# Nanobody mutations against a NUMOD4 domain-containing protein

The target is a NUMOD4 domain-containing protein from Pseudomonadaceae.

Target sequence: MTTPAENITKEGIEVKPGQVWEDLDKRGYGRQCKVMSIEDGKANMQHYARGRLGSKTTVSIRRMHTHSTGWKLVSQ

Starting nanobody, numbered sequentially: QVQLQESGGGLVQPGSSLRLSCAASGFTFSKYNMHWVRQAPGKGPEWVSIIWGNSGLDNYATSVKGRFSISRDNPSKTLYLQMNSLRPEDSAVYYCARDEYPNDGYGPPNGDFKYRGQGTQVTVSS

Folding the sequences together gives this model.
Amino acid sequence: MTTPAENITKEGIEVKPGQVWEDLDKRGYGRQCKVMSIEDGKANMQHYARGRLGSKTTVSIRRMHTHSTGWKLVSQ
Amino acid sequence: QVQLQESGGGLVQPGSSLRLSCAASGFTFSKYNMHWVRQAPGKGPEWVSIIWGNSGLDNYATSVKGRFSISRDNPSKTLYLQMNSLRPEDSAVYYCARDEYPNDGYGPPNGDFKYRGQGTQVTVSS
Repeated sequence: MTTPAENITKEGIEVKPGQVWEDLDKRGYGRQCKVMSIEDGKANMQHYARGRLGSKTTVSIRRMHTHSTGWKLVSQ
Repeated sequence: QVQLQESGGGLVQPGSSLRLSCAASGFTFSKYNMHWVRQAPGKGPEWVSIIWGNSGLDNYATSVKGRFSISRDNPSKTLYLQMNSLRPEDSAVYYCARDEYPNDGYGPPNGDFKYRGQGTQVTVSS
């Protein structure tokens, strides 16, 4: 299966369900979110800590990069 | 009026534990994210920990992760900070703080909280 380019970050990382990403925006106080699904170049995520799920958030994959207020992949 | 009152500080030796409490009133406690912030003499405020209101998820500053544990009791409107393996660099006035709004995951960008208590002194010294 060919991965659509819209599901790959600027830094070449394919975004997939199950991955955990860290919110680099300081307003998020280091929260980590798990990718639940992907639609139209966006990751539908939930706040995730130690097996528990919290608030939902949707992030454009174009914004999932390690600069400034971006996102950092923590685990596959 | 929003009121926050910290307690439980003291003078302890390195390696000791302390449990801080924060009594809250004047707002719907369970709907707000709550934080601990500390300030040592001559330094700016340092964010320590958050517990999210709706989910109960938590996070910590790197300097305290693994040693400190935040918790809350919504029926009694009380926030807690369990501090283990205390070090001299943990010496500070500790404040509990509330986010400005009940919200979905974001707090103030600088950790500069409008709503905080008077603080409780923790001193870790030989």

All structures and binding effects here come from computation, not experiment.

## Design 1: Trp52His and Gly111Trp

The starting nanobody is our template until a design improves on it. Its Trp52, in CDR2, rests against target Arg31 and His47, while Gly111 in CDR3 makes no steady contact. At first look, the pair seems to hurt predicted binding badly.

No reliable bound structure emerges. Histidine offers less packing surface and tryptophan may crowd CDR3, so either could be responsible.

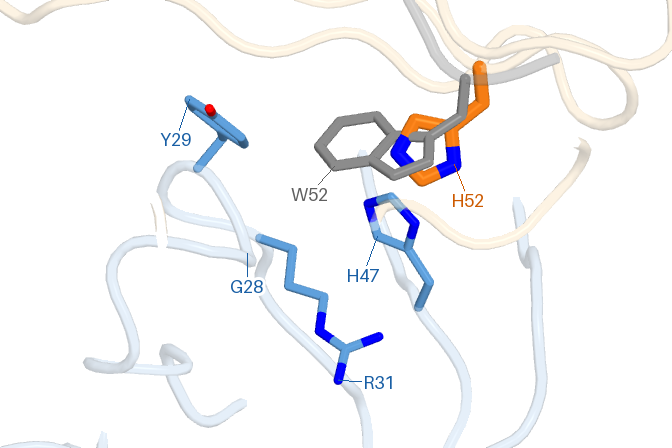
Trp52His overlaid on the template's pose, with the old side chain gray, the new one orange, and target Tyr29, Arg31 and His47 blue. Throughout, dashed lines are the polar contacts of just the one model drawn; the discussion ignores those that don't recur across predictions.

## Design 2: Leu57Ala and Tyr106Ala

CDR2's Leu57 lies against target strand residues His47, Ala49 and Arg52. CDR3's Tyr106 hydrogen-bonds to target Asp23 and Arg31 and covers Asp25, Arg27 and Gly28. Of template and variant, the better predicted binder is the template, by far.

Ala57 only grazes target Ala49, and Ala106 retains just Arg27. Binder Asp104 gains hydrogen bonds, but CDR2 loses those to target Arg52 and Gly30. Shortening both side chains probably sacrifices too much packing.

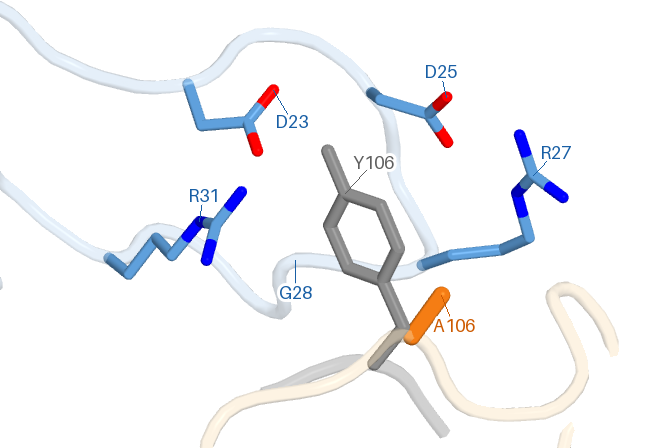
Tyr106Ala with target Asp23, Arg27 and Arg31.

## Design 3: Leu57Lys and Asn59Thr

Strand-facing Leu57 now changes with CDR2's Asn59, which hydrogen-bonds to the target backbone at Tyr29 and Gly30. With these mutations, binding is expected to weaken sharply.

The binder's placement becomes uncertain. Lysine may be repelled by target Arg52, and threonine may be too short to reach the backbone.

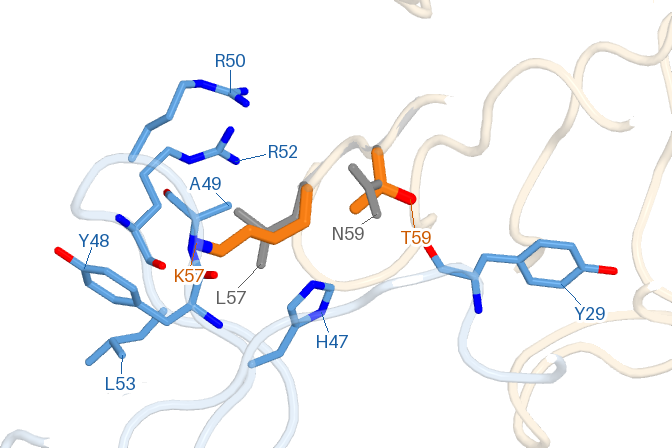
Leu57Lys and Asn59Thr overlaid on the template's pose, near target Tyr29, His47 and Arg52.

## Design 4: Asp58Glu and Asn59Leu

In CDR2, Asp58 forms a salt bridge with target Arg50, beside the backbone-binding Asn59. This form of the binder is predicted to grip far less tightly.

Its contacts cannot be assigned confidently. Leucine's side chain cannot hydrogen-bond, and glutamate's extra length may misplace the charge.

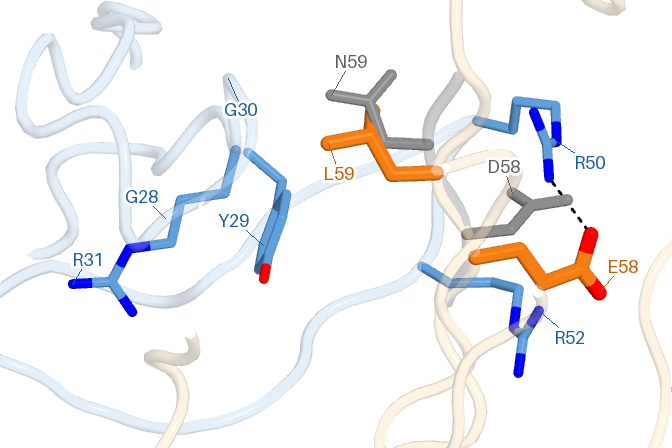
Asp58Glu and Asn59Leu with target Tyr29, Gly30 and Arg50.

## Design 5: Tyr106Phe

This mutation removes the hydroxyl linking binder Tyr106 to target Asp23 and Arg31. All told, the variant is predicted to bind about as well as the template, which stays.

Phe106 lies against target Arg27 and Arg31, and the binder's Gly107 backbone gains a hydrogen bond to target Tyr29. The hydroxyl appears dispensable, perhaps because these contacts compensate.

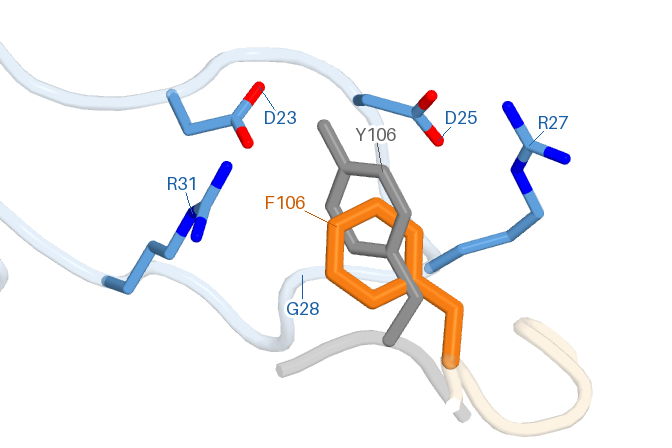
Tyr106Phe with target Asp23, Arg27 and Arg31.

## Design 6: Asp58Lys and Gly105Ser

Binder Asp58 pairs with target Arg50, while CDR3's Gly105 brushes target Arg27. On a quick reading, modelled binding suffers greatly.

There is no dependable complex to inspect. Placing a positive charge opposite Arg50 is a plausible cause, though serine could also restrict the loop.

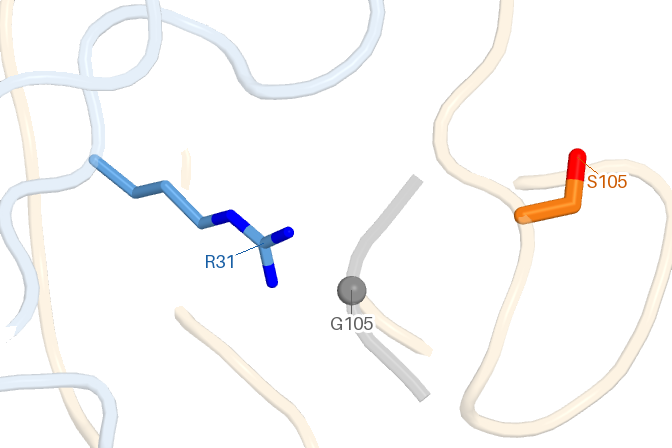
Gly105Ser overlaid on the template's pose, near target Arg31.

## Design 7: Leu57Asp and Pro108Val

Binder Leu57 sits on the target strands, and the backbone of CDR3's Pro108 hydrogen-bonds to target Tyr29. Between template and variant, the prediction strongly favors the template.

The variant finds no convincing position. Partly burying aspartate may cost more than nearby target Arg52 repays, and losing proline may loosen CDR3.

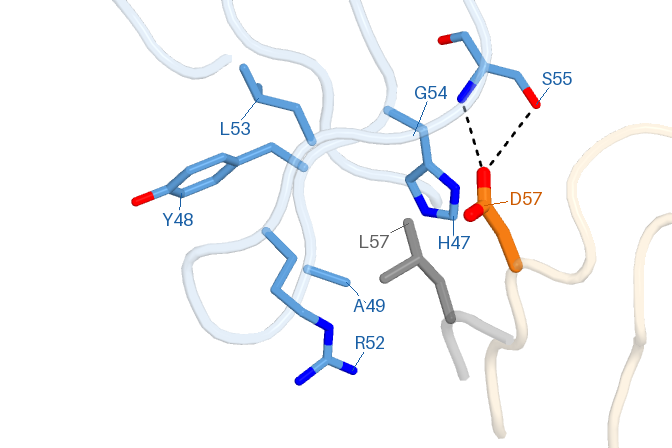
Leu57Asp with target His47, Ala49 and Arg52.

## Design 8: Ile50Thr and Asn59Asp

CDR2's Ile50 touches target Tyr29, whose backbone bonds to binder Asn59. Once both are mutated, the modelled hold on the target should weaken greatly.

No trustworthy arrangement results. Threonine supplies less hydrophobic surface, and aspartate lacks asparagine's hydrogen-bond donor, so either might release this target loop.

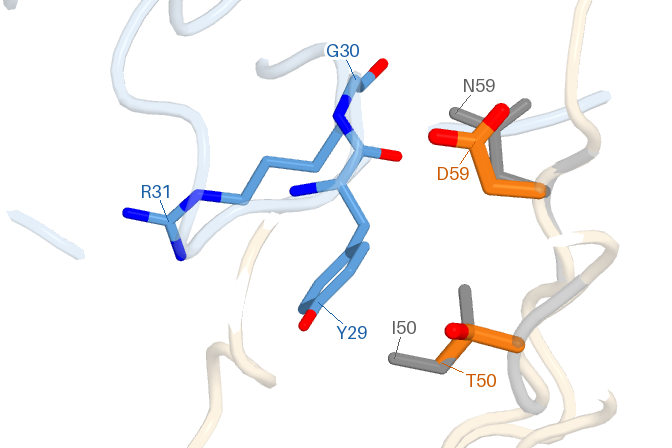
Ile50Thr and Asn59Asp overlaid on the template's pose, near target Tyr29, Gly30 and Arg31.

## Design 9: Ser55Tyr

The binder's Ser55, in CDR2, hydrogen-bonds through its backbone to target Arg52. The tyrosine form is predicted to grip about as tightly, and is not kept.

The backbone bond survives, and the ring reaches target Gly54 and Ser55. Extra packing alone apparently earns little here.

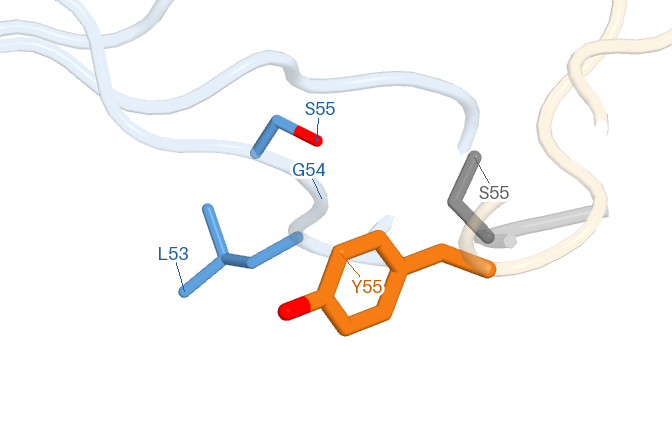
Ser55Tyr with target Leu53, Gly54 and Ser55.

## Design 10: Leu57Glu and Tyr106Trp

Binder Leu57 contacts target His47, Ala49 and Arg52, while binder Tyr106 covers the region around target Arg27. Overall, this variant is computed to bind much more weakly.

Its interface is unresolved. Glutamate puts charge in a hydrophobic residue's place and tryptophan adds bulk, but this design alone cannot separate them.

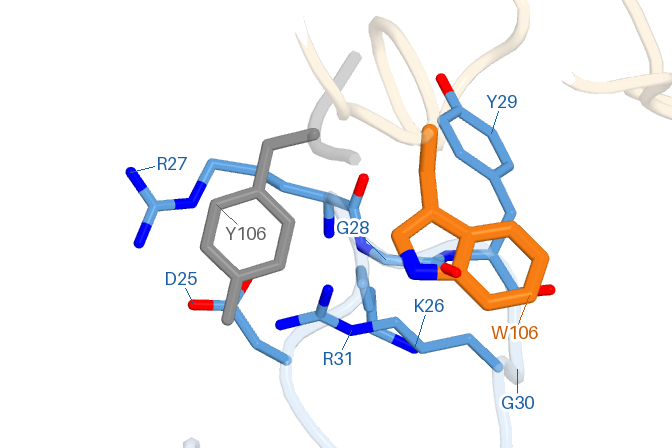
Tyr106Trp overlaid on the template's pose, near target Asp25, Arg27 and Arg31.

## Design 11: Tyr106Trp

Here only Tyr106, the partner of target Asp23 and Arg31, changes. The mutation seems roughly neutral for predicted binding, so the template stands.

Trp106 leans on target Asp25 and Arg27, and binder Gly107 gains a backbone bond to target Tyr29. Since this ring is tolerated, Leu57Glu probably drives the loss in Design 10.

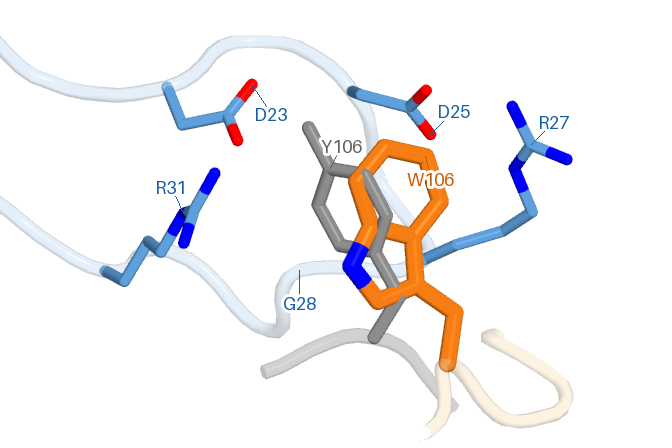
Tyr106Trp with target Asp23, Asp25, Arg27 and Arg31.

## Design 12: Pro108His

Binder Pro108 holds target Tyr29 through a backbone hydrogen bond. Of template and variant, the better predicted binder is the variant, which becomes the template.

His108 makes the same bond, so the contacts do not explain the gain.

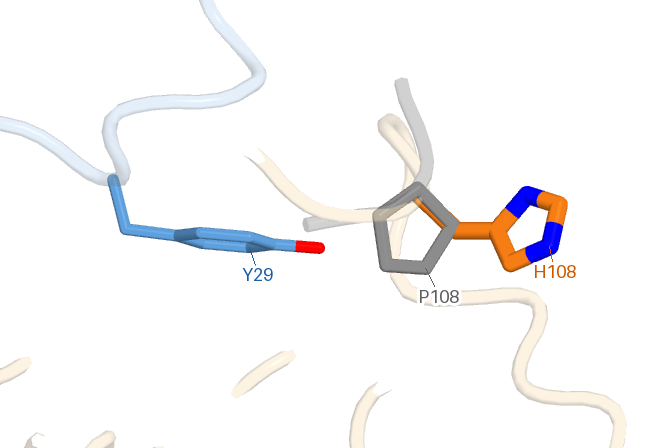
Pro108His with target Tyr29.

## Design 13: Ser55Asp and His108Pro

Binder Ser55 and His108 use their backbones to bond to target Arg52 and Tyr29, respectively. When both mutations are applied, binding is expected to strengthen, and this becomes the template.

Asp55 hydrogen-bonds to target His47 and to the side chain and backbone of target Ser55, while touching Gly54. Binder Asn54 also bonds to that serine, and Leu57 reaches target Tyr48. The restored Pro108 makes only faint contact.

Because Ser55Asp is now the only difference from the start, it earns the credit over that sequence. A short hydrogen-bond acceptor probably suits this polar patch better than tyrosine's bulk.

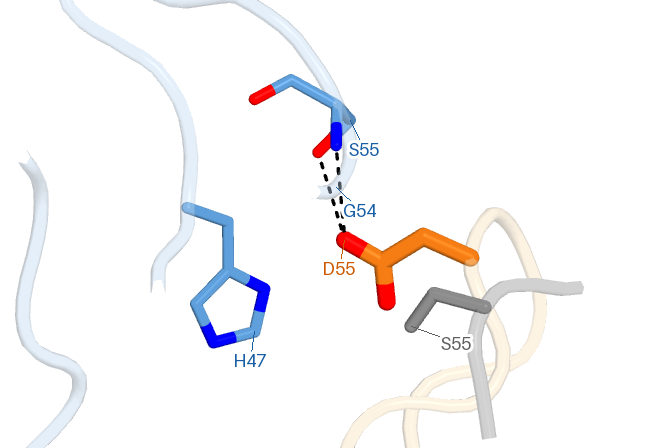
Ser55Asp with target His47, Gly54 and Ser55.

## Design 14: Asn59Arg and Pro109Asp

Binder Asn59 bonds to the target backbone at Tyr29 and Gly30, and CDR3's Pro109 skims target Arg27. This form is predicted to grip less tightly.

Arg59 keeps those bonds and presses on Gly30, while Asp109 just reaches target Lys26. The contacts leave the loss unexplained, though repulsion between Arg59 and target Arg31, or a looser CDR3, might contribute.

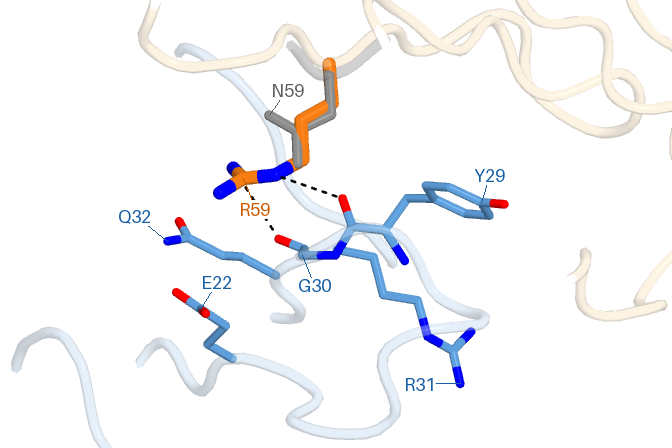
Asn59Arg with target Tyr29, Gly30 and Arg31.

## Design 15: Trp52Gln and Gly111Leu

Binder Trp52 spans target Arg31 and His47, and Gly111 now lightly meets target Tyr29. All told, the variant is predicted to bind far more weakly.

Gln52 scarcely reaches His47. Leu111 settles against Tyr29, but binder Ile50 loses that contact and Asp55 loses some packing. Removing the broad ring may undermine CDR2, or leucine may displace Ile50.

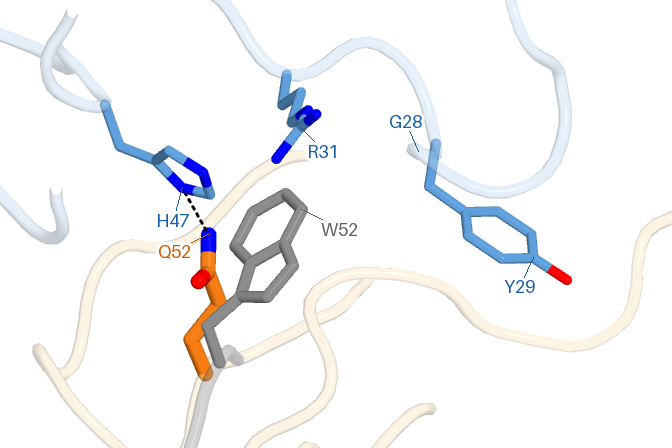
Trp52Gln with target Tyr29, Arg31 and His47.

## Design 16: Tyr101Asn and Gly105Pro

Neither of these CDR3 residues steadily touches the target in the template. Together, the mutations seem to help predicted binding, and both are carried forward.

Pro105 rests against target Arg31, while Asn101 still has no steady partner. Target Tyr29 gains a hydrogen bond with the binder's Gly111 backbone but loses contact with binder Phe113. Proline may stiffen the loop in a useful shape, although neither mutation is tested alone.

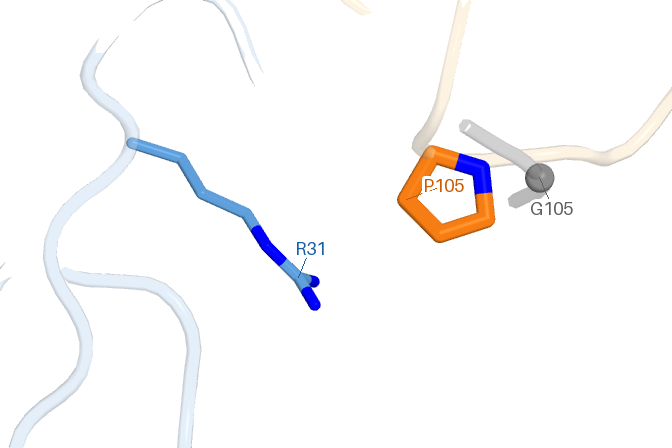
Gly105Pro with target Arg31.

## Design 17: Leu57Tyr and Asn110Asp

Binder Leu57 now contacts target His47, Tyr48 and Arg52, and CDR3's Asn110 grazes target Lys26 and Tyr29. Of the two designs, the template is the far better predicted binder.

Tyr57 spreads further across the target strands and bonds to the backbone of Arg52 and Leu53. However, Asp110 makes no steady contact, and Gly111 loses its bond to target Tyr29. Disturbing CDR3 may outweigh the added contacts, with either mutation responsible.

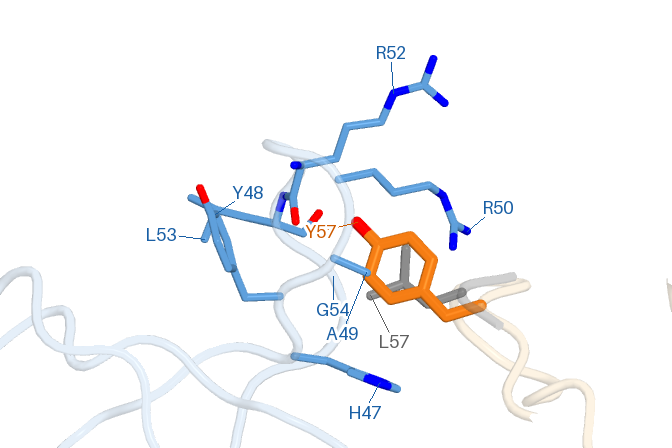
Leu57Tyr with target His47, Tyr48, Arg52 and Leu53.

## What this target wants

The best overall is Design 16, carrying Ser55Asp, Tyr101Asn and Gly105Pro. It has a confidently modelled interface and is predicted to bind far better than the start.

Final sequence: QVQLQESGGGLVQPGSSLRLSCAASGFTFSKYNMHWVRQAPGKGPEWVSIIWGNDGLDNYATSVKGRFSISRDNPSKTLYLQMNSLRPEDSAVYYCARDENPNDPYGPPNGDFKYRGQGTQVTVSS

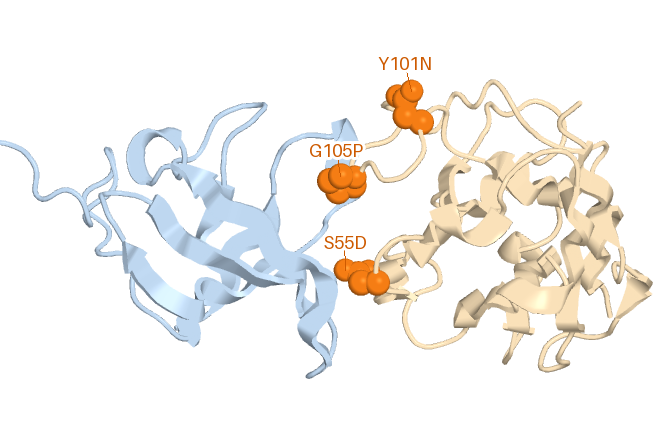
The final complex, with the target pale blue, the binder pale orange and side chains that differ from the start as orange spheres.

The predictions favor a binder that surrounds target Tyr29 with His35, Trp47 and Ile50 and holds its backbone through Asn59. They also favor a broad ring at binder position 52, a short acceptor such as aspartate at 55, leucine at 57, and aspartate at 58 facing target Arg50. In CDR3, they accept tyrosine, phenylalanine or tryptophan at 106 and prefer Asn101 with Pro105.

They disfavor shrinking Trp52, reversing the charge at 58, replacing Asn59, or making 57 charged, tiny or bulky. These warnings all come from paired mutations, with the evidence clearest against glutamate at 57.